# Side-chain changes in a nanobody against a pentatricopeptide repeat protein

The target is a pentatricopeptide repeat-containing protein from Bdelloidea.

Target sequence: MPENYRNYNITSTSAIDMLMKFGDVESAERIFRSIKIKNIITHGAMVKGYVGNEMFEKALDLFEQIDIELDDATYTIAFNCCAKLCNDRAMKIGKELLAKMPENSRNNNITSTSAIDMLMKFGDVESAERIFRSMKTKNIITYGAMMKGN

Starting nanobody, numbered sequentially along the chain: EVQLLESGGGEVQPGGSLRLSCAASGFKFDKSRMSWYRQAPGKQREWVSVIKALNTTRYAESVKGRFTISRDNAKNTLYLQMSSLRAEDTAVYYCAKSSFGFSDGDLDDVDYWGQGTLVTVKP

In silico complex, binder last:
């Protein structure tokens, strides 16, 4: 990857973060569109920005279109976003992301706890219990997610 | 080089069914955002359906419930199953690839177009 493309991605990601903090979503979207080779850092900045501006449906629009492997942080954001929306679209997208999540991300306690919280808010206790049983380690937040799912 | 080759068009009676295919090559198909558009005689090209990286799908209101977009990643082929066809569905149907879109049917987001396949629904 040429040095100027790498520097453009770093500068663009910083600009997206700043614009989103100011609520200038349209300018952030224009910058994102201009990035030729998008990576997980650029996608992450956009989804964080949408969520920070309470634009959860737009965050879901982006999650549907990410064509690269998500990292644990992005999965966690996605599950939290779907849990907040808790509508039919969020249930479909959240479950599809969970089904595609790689095994090493499933070993991440934070990410799996967020998945449990999402599923409990959807009313899918059975799937939440399967994840809970499969976790190698559980903490107080994990148990809380299972108990709060009314 | 990206190539999109539509097939499966033809004449059909009202209420009939057709399945369109789009053979794709030259890109990583399985996570690509793929769409169908159509252009009736004398009209602007309009969006019909999209399938996105998560295999979530959306449809234009005029075709919802009647058309189904799908893909076979083993064959690098996009499909449009059309049923309950009407005279107003007569058009040239185009396969389209885009890398991203902030809306479902923005023509400016399309990176590559196929040649089109004609669907004629008889009066």
């Amino acid at each position: 990857m040429p040095e100027n493309y790498r520097n453009y991605n770093i500068t663009s990601t910083s600009a997206i973060d700043m614009l989103m903090k100011f609520g200038d979503v349209e300018s952030a979207e224009r910058i994102f569109r201009s990035i030729k080779i998008k990576n997980i850092i650029t996608h992450g900045a956009m989804v964080k920005g949408y969520v920070g501006n309470e634009m959860f449906e737009k965050a879901l629009d982006l999650f549907e279109q990410i064509d690269i492997e998500l990292d644990d942080a992005t999965y966690t954001i996605a599950f939290n976003c779907c849990a907040k929306l808790c509508n039919d679209r969020a249930m479909k997208i959240g479950k599809e992301l969970l089904a595609k999540m790689p095994e090493n991300s499933r070993n991440n306690n934070i990410t799996s706890t967020s998945a449990i919280d999402m599923l409990m808010k959807f009313g899918d206790v059975e799937s939440a219990e399967r994840i809970f049983r499969s976790m190698k380690t559980k903490n107080i937040i994990t148990y809380g997610a299972m108990m709060k799912g009314n | 080089e990206v190539q999109l080759l539509e097939s499966g068009g033809g004449e059909v009676q009202p209420g009939g069914s057709l399945r369109l295919s789009c053979a794709a090559s030259g890109f990583k198909f399985d996570k690509s955002r793929m769409s169908w558009y159509r252009q009736a005689p004398g009209k602007q090209r309009e969006w019909v359906s999209v399938i996105k990286a998560l295999n979530t799908t959306r449809y234009a209101e005029s075709v919802k419930g009647r058309f189904t977009i799908s893909r076979d990643n083993a064959k690098n082929t996009l499909y449009l199953q059309m049923s309950s066809l009407r005279a107003e569905d007569t058009a040239v149907y185009y396969c389209a690839k885009s890398s991203f879109g902030f809306s479902d049917g923005d023509l400016d987001d399309v990176d590559y177009w196929g040649q089109g396949t004609l669907v004629t629904v008889k009066p």

All structures and binding outcomes here are computed predictions, untested by experiment.

## CDR2 and CDR3 around target Arg33, Glu64 and Gln65

In the starting design, our first reference, Asn55 grazes target Lys100 and Asp109 forms a salt bridge with target Arg33. True or false: with N55P and D109T, predicted binding weakens?

True, and greatly. The variant has no reliable docked position. Threonine cannot supply the negative charge and proline restricts the backbone, so either change could be responsible.

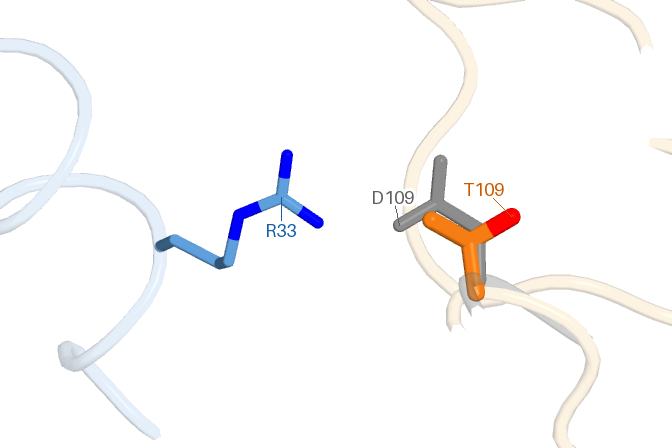
D109T beside target Arg33, overlaid on the reference pose, with the old side chain gray, the new one orange and the target blue. Only one of the repeated predictions is pictured each time, with dashes for its possible hydrogen bonds; some don't hold up in repeat predictions, and the text doesn't count them.

Binder Ala53 makes a backbone hydrogen bond to target Glu64 and touches Gln65. Binder Ser99 has no steady partner, while Phe100 lies against target Phe32, Leu62 and Gln65. Would A53G, S99Y and F100Y tighten or loosen the grip?

Loosen it, by prediction. The modelled complex is too uncertain for its contacts to explain why.

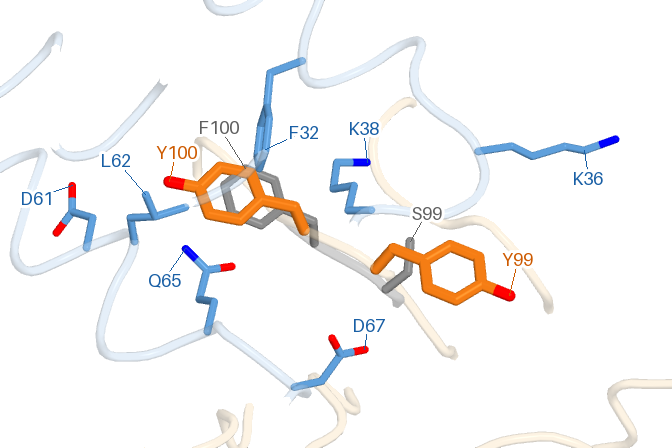
F100Y and S99Y, with target Phe32, Leu62 and Gln65.

Binder Lys52 rests on target Glu64 and Gln65, pairing its charge with Glu64. Is K52F, with the same S99Y and F100Y, harmful or helpful?

Neither; the prediction is roughly neutral. Phe52 keeps the packing without the salt bridge, and binder Arg33 loses its hydrogen bond to target Gln65. New contacts, including a bridge from binder Arg58 to target Asp61, may compensate. The reference stays.

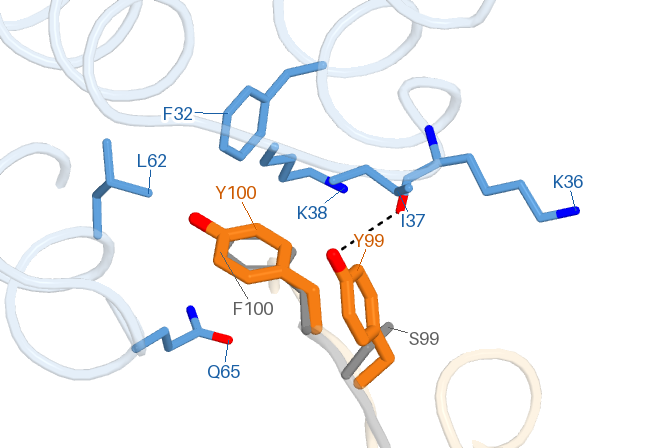
F100Y and S99Y, with target Phe32, Lys38 and Leu62.

The next variant combines K52F and S99Y with A53L, enlarging the alanine beside target Glu64 and Gln65. True or false: it is predicted to bind less well than the reference?

False; it is predicted to bind better and becomes the reference. Leu53 keeps the backbone bond and reaches target Asp67, while binder Arg58 bridges to target Asp61 and Glu64. These gains plausibly outweigh the contacts lost at binder Lys31, Leu54 and Thr56, though no single change can take the credit.

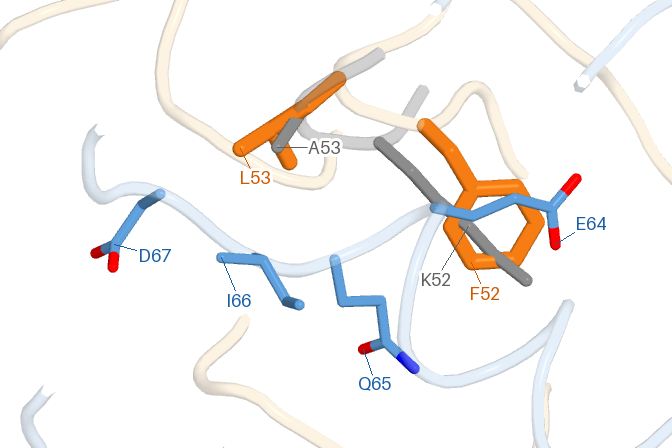
A53L and K52F, with target Glu64, Gln65 and Asp67.

Binder Leu53 now touches target Gln65 and Asp67, Thr56 hydrogen-bonds to target Glu64, and Asp109 pairs with target Arg33. Would L53F, T56Q and D109E tighten or loosen the grip?

Loosen it sharply, in the model, leaving no dependable pose. Charge is preserved, but all three side chains grow, which may upset the fit.

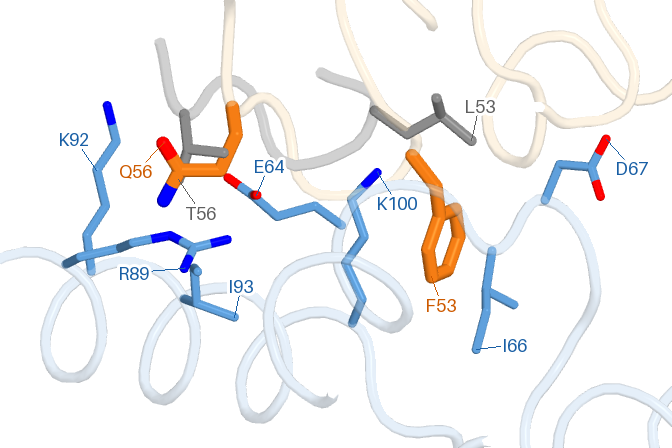
L53F and T56Q, with target Glu64, Asp67 and Arg89.

Binder Leu54 contacts target Glu64, Leu97 and Lys100, Arg58 bridges to target Asp61 and Glu64, and the Gly101 backbone bonds to target Gln65. Are L54I, R58S and G101R harmful or helpful?

Very harmful, by prediction, and no clear complex emerges. Serine gives up the salt bridges, while isoleucine and arginine may crowd their loops.

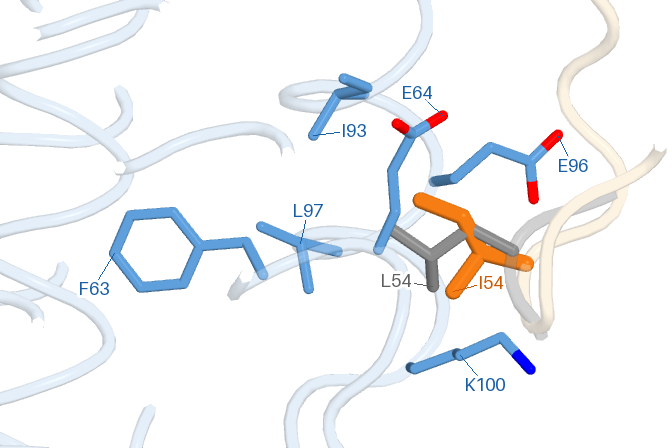
L54I, with target Glu64, Leu97 and Lys100.

Binder Lys31 only brushes target Asp67, whereas Asp109 holds target Arg33. True or false: K31F with D109S lowers predicted binding?

True, by a wide margin. The nanobody cannot be placed reliably. The lost charge pair is a likely cause, although the added ring may contribute.

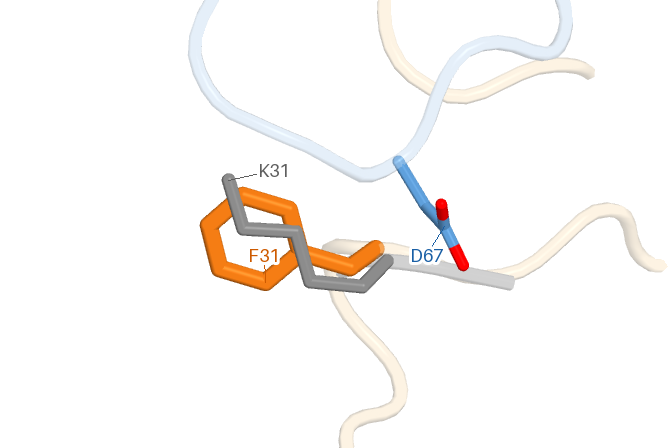
K31F beside target Asp67, overlaid on the reference pose.

## The aromatic contacts of CDR3 and the CDR2 turn

Binder Phe102 lies against target Glu29, Phe32, Arg33 and Met46, and Leu53 against target Gln65 and Asp67. Would L53I and F102V tighten or loosen the grip?

The predicted grip loosens greatly, with no settled pose. Valine probably cannot span the surface the ring covers, and both replacements branch close to the backbone.

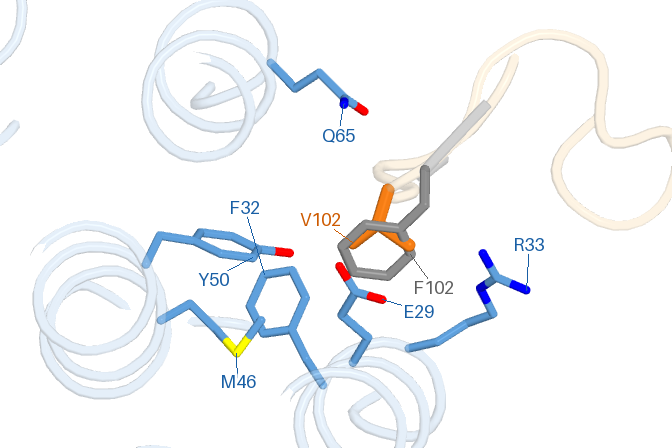
F102V, with target Glu29, Phe32, Arg33 and Met46.

Binder Leu53 still meets target Gln65 and Asp67, Asn55 has no stable contact, and Phe100 touches target Phe32, Leu62 and Gln65. Are L53G, N55G and F100Y harmful or helpful?

Very helpful in the prediction, and this variant becomes the reference. Tyr100 adds packing against target Lys38 and His43, with a hydrogen bond to the histidine. Both glycines bond through their backbones to target Glu64, perhaps because a more flexible turn can close around it. Gly53 and Tyr100 also appear together in an earlier, poorer variant, so their value seems to depend on neighbors such as binder positions 52 and 55.

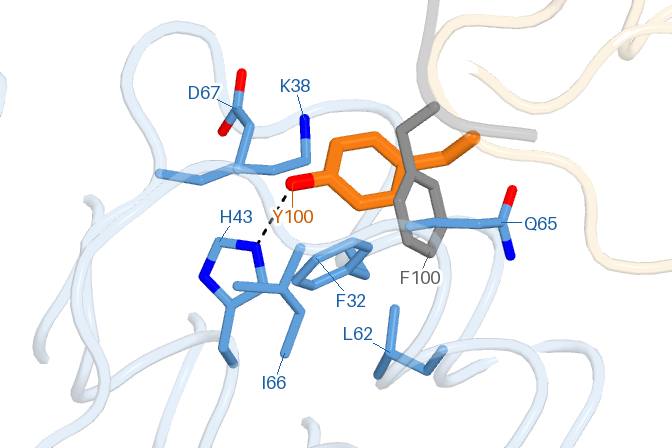
F100Y, with target Phe32, Lys38 and His43.

Binder Leu54 now contacts target Glu64, Lys92 and Ile93, Arg58 pairs with target Asp61, and Tyr100 bonds to target His43. True or false: L54T, R58G and Y100F weaken the modelled complex?

True, severely, and the docking becomes uncertain. Removing hydrophobic bulk, a charge and the tyrosine hydroxyl probably costs contacts at several places.

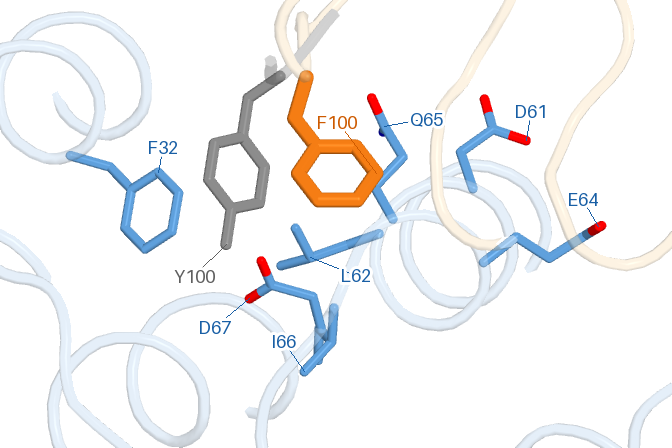
Y100F overlaid on the reference pose, with target Phe32, Leu62 and Gln65.

The binder's own Arg33 leans on target Gln65, while Phe102 and Asp109 both engage the target's Arg33. Would R33A, F102L and D109I tighten or loosen the grip?

Loosen it greatly, the model predicts, with no convincing pose. Target Arg33 loses both an aromatic neighbor and an acidic partner, which may explain the drop.

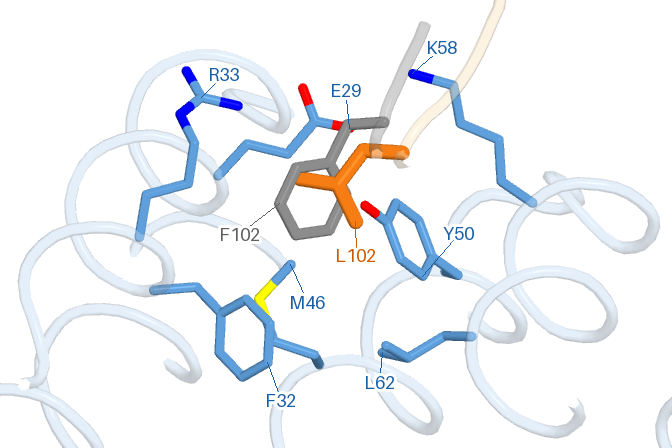
F102L, with target Glu29, Phe32 and Arg33.

Binder Lys28 has no lasting contact, Thr56 hydrogen-bonds to target Glu64 and Arg89, and Phe102 covers target Glu29, Phe32 and Arg33. Are K28P, T56I and F102L harmful or helpful?

Strongly harmful to predicted binding, leaving the placement unresolved. Isoleucine lacks threonine's hydroxyl and leucine lacks the flat ring, though the proline could also matter.

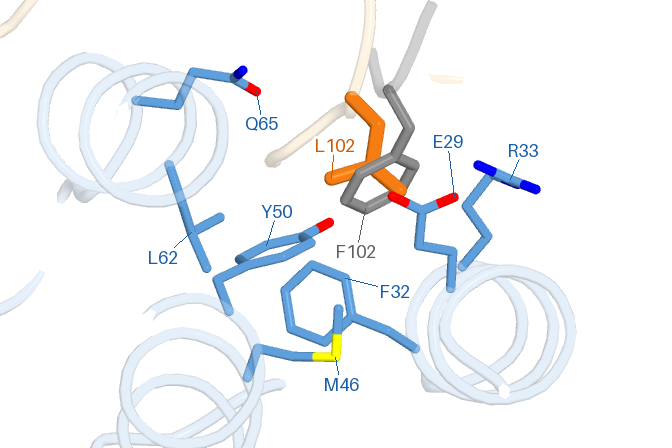
F102L, with target Phe32, Arg33, Met46 and Tyr50.

Binder Lys31 skims target Glu64 and Asp67, Gly101 bonds to target Gln65, and Phe102 supplements its packing with a backbone bond to target Lys58. True or false: K31N, G101A and F102M reduce predicted binding?

True. The backbone bonds survive and Met102 touches the same residues, so the contacts explain little. Methionine may fit less snugly, and binder Asp104 now approaches target Asp61, where like charges may repel.

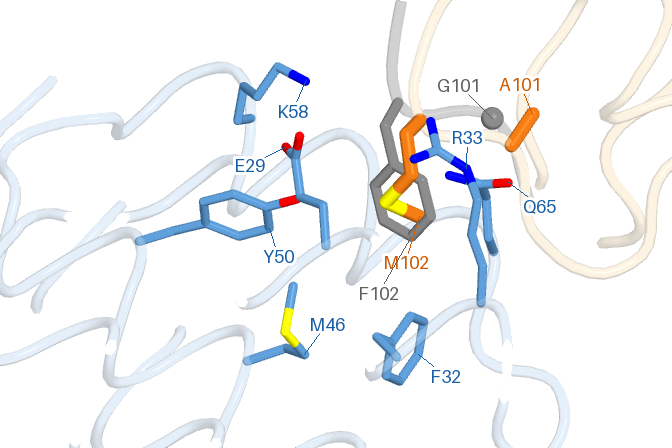
F102M and G101A, with target Phe32, Arg33, Lys58 and Gln65.

## The target surface from Arg89 to Lys100, and back to Arg33

Binder Ser32 and Ser103 have no steady partners, while Thr56 bonds to target Glu64 and Arg89. Would S32A, T56I and S103N tighten or loosen the grip?

The computed grip is far looser, with no trustworthy pose. A second large loss involving T56I points toward the hydroxyl, although the serines could be shaping their loops.

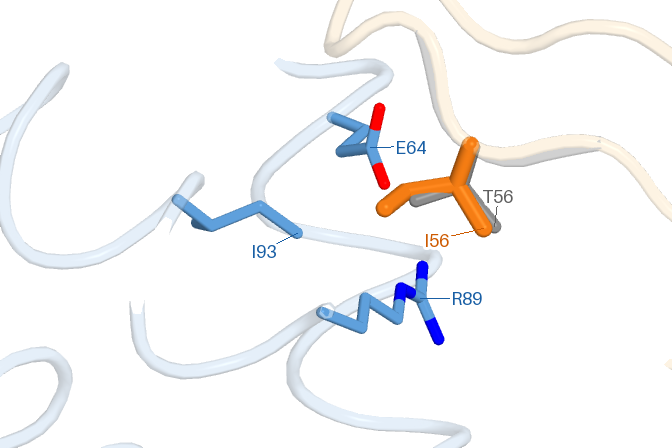
T56I overlaid on the reference pose, with target Glu64, Arg89 and Ile93.

Binder Arg33 rests on target Gln65, and Asp109 pairs with target Arg33. Are R33Y and D109Q harmful or helpful?

Very harmful in the model, which finds no secure arrangement. Neutral glutamine cannot maintain the salt bridge, and tyrosine may fit poorly where a flexible arginine lay.

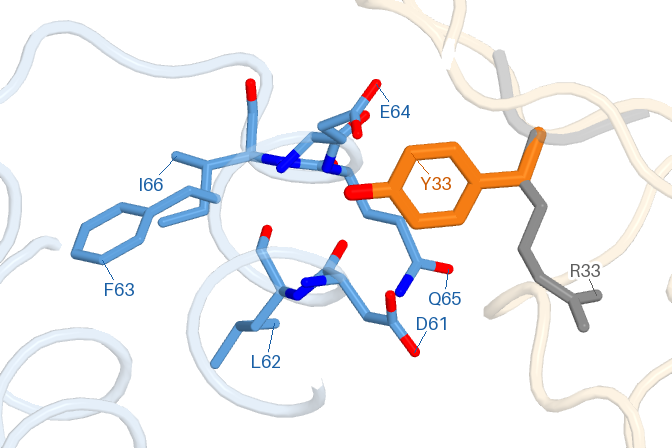
R33Y overlaid on the reference pose, with target Asp61, Glu64 and Gln65.

Binder Leu54 sits against target Glu64 and Ile93, while Thr56 bonds to target Glu64 and Arg89, and Tyr100 to target His43. True or false: L54K, T56L and Y100F weaken predicted binding?

True, drastically, and no pose stands out. Two bonding hydroxyls disappear and a positive charge arrives near target lysines, any of which could hurt.

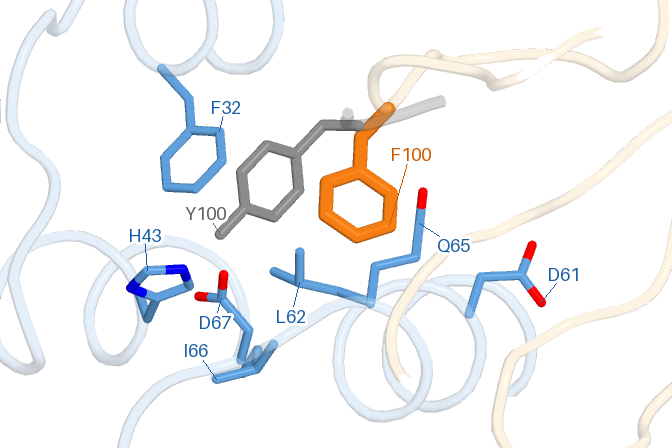
Y100F overlaid on the reference pose, with target Phe32, His43 and Leu62.

Binder Phe52 touches target Asp61, Glu64 and Gln65, and Leu54 touches target Glu64 and Ile93. Would F52L and L54F tighten or loosen the grip?

Tighten it, by prediction, and both changes enter the reference. Phe54 keeps the backbone bonds to target Glu64 and Lys92 and extends its packing to Glu96, Leu97 and Lys100. Binder Leu52 gives up only target Gln65. The ring probably suits this patch of hydrophobic residues and long side-chain stems, though neither change is tested alone.

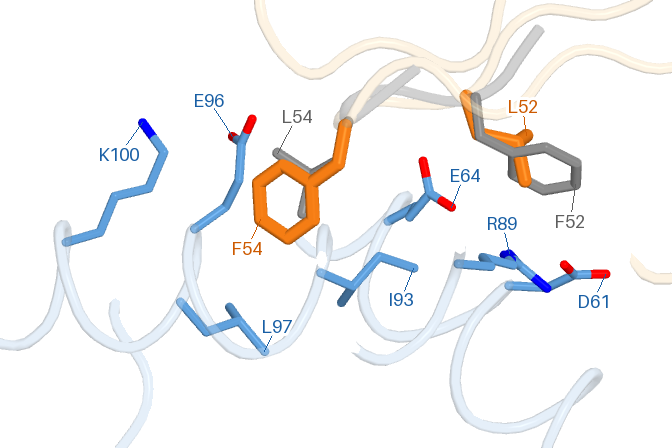
L54F and F52L, with target Asp61, Glu64, Ile93, Leu97 and Lys100.

Binder Arg33 still meets target Gln65, and Phe102 still covers target Glu29, Phe32 and Arg33. Are R33Y and F102E harmful or helpful?

Highly harmful, as computed, with no well-defined complex. Glutamate might pair with target Arg33, but it sacrifices aromatic packing and could repel Glu29. The tyrosine may share the blame.

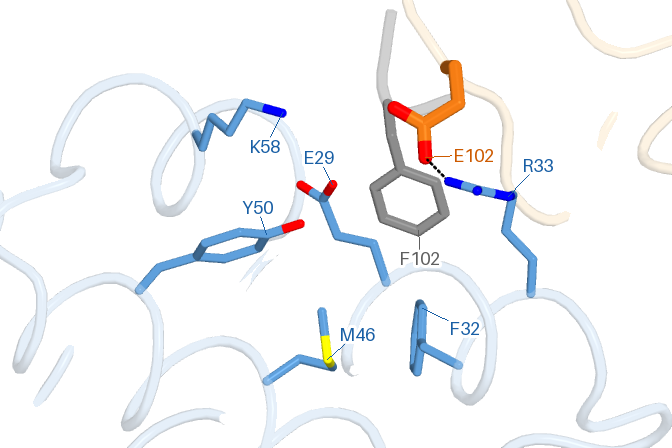
F102E, with target Glu29, Phe32 and Arg33.

## The whole interface

The best design carries K52L, A53G, L54F, N55G, S99Y and F100Y. Its interface is modelled with confidence, and it is predicted to bind far better than the start.

Final sequence: EVQLLESGGGEVQPGGSLRLSCAASGFKFDKSRMSWYRQAPGKQREWVSVILGFGTTRYAESVKGRFTISRDNAKNTLYLQMSSLRAEDTAVYYCAKSYYGFSDGDLDDVDYWGQGTLVTVKP

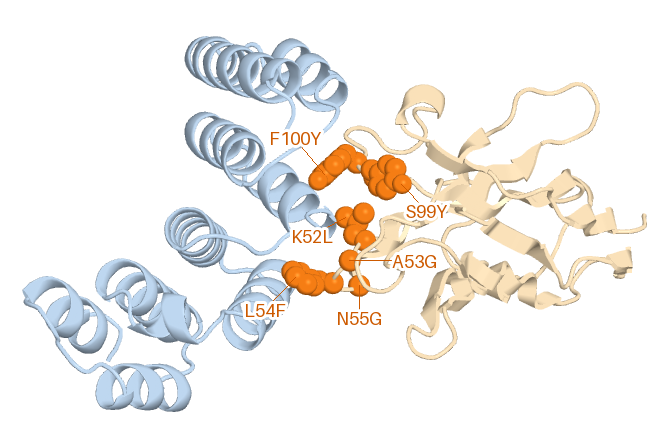
The final complex, with the target pale blue, the binder pale orange and side chains that differ from the start as orange spheres.

In CDR2, the predictions favor a turn whose backbone bonds to target Glu64, with glycines at 53 and 55 and a hydrophobic residue at 52. They favor an aromatic ring at 54 against target Ile93 and Leu97, threonine at 56 bonding to target Glu64 and Arg89, and arginine at 58 facing target Asp61.

In CDR3, they favor tyrosine at 100 reaching target His43, glycine at 101 beside target Gln65, phenylalanine at 102 against target Phe32, and aspartates at 106 and 109 pairing with target Arg33. In CDR1, binder Arg33 adds packing against target Gln65.

Because every variant combines changes, these preferences are inferences. The predictions argue against replacing binder Arg33, Arg58 or Asp109, removing the ring at 102, or stripping the hydroxyls from Thr56 and Tyr100.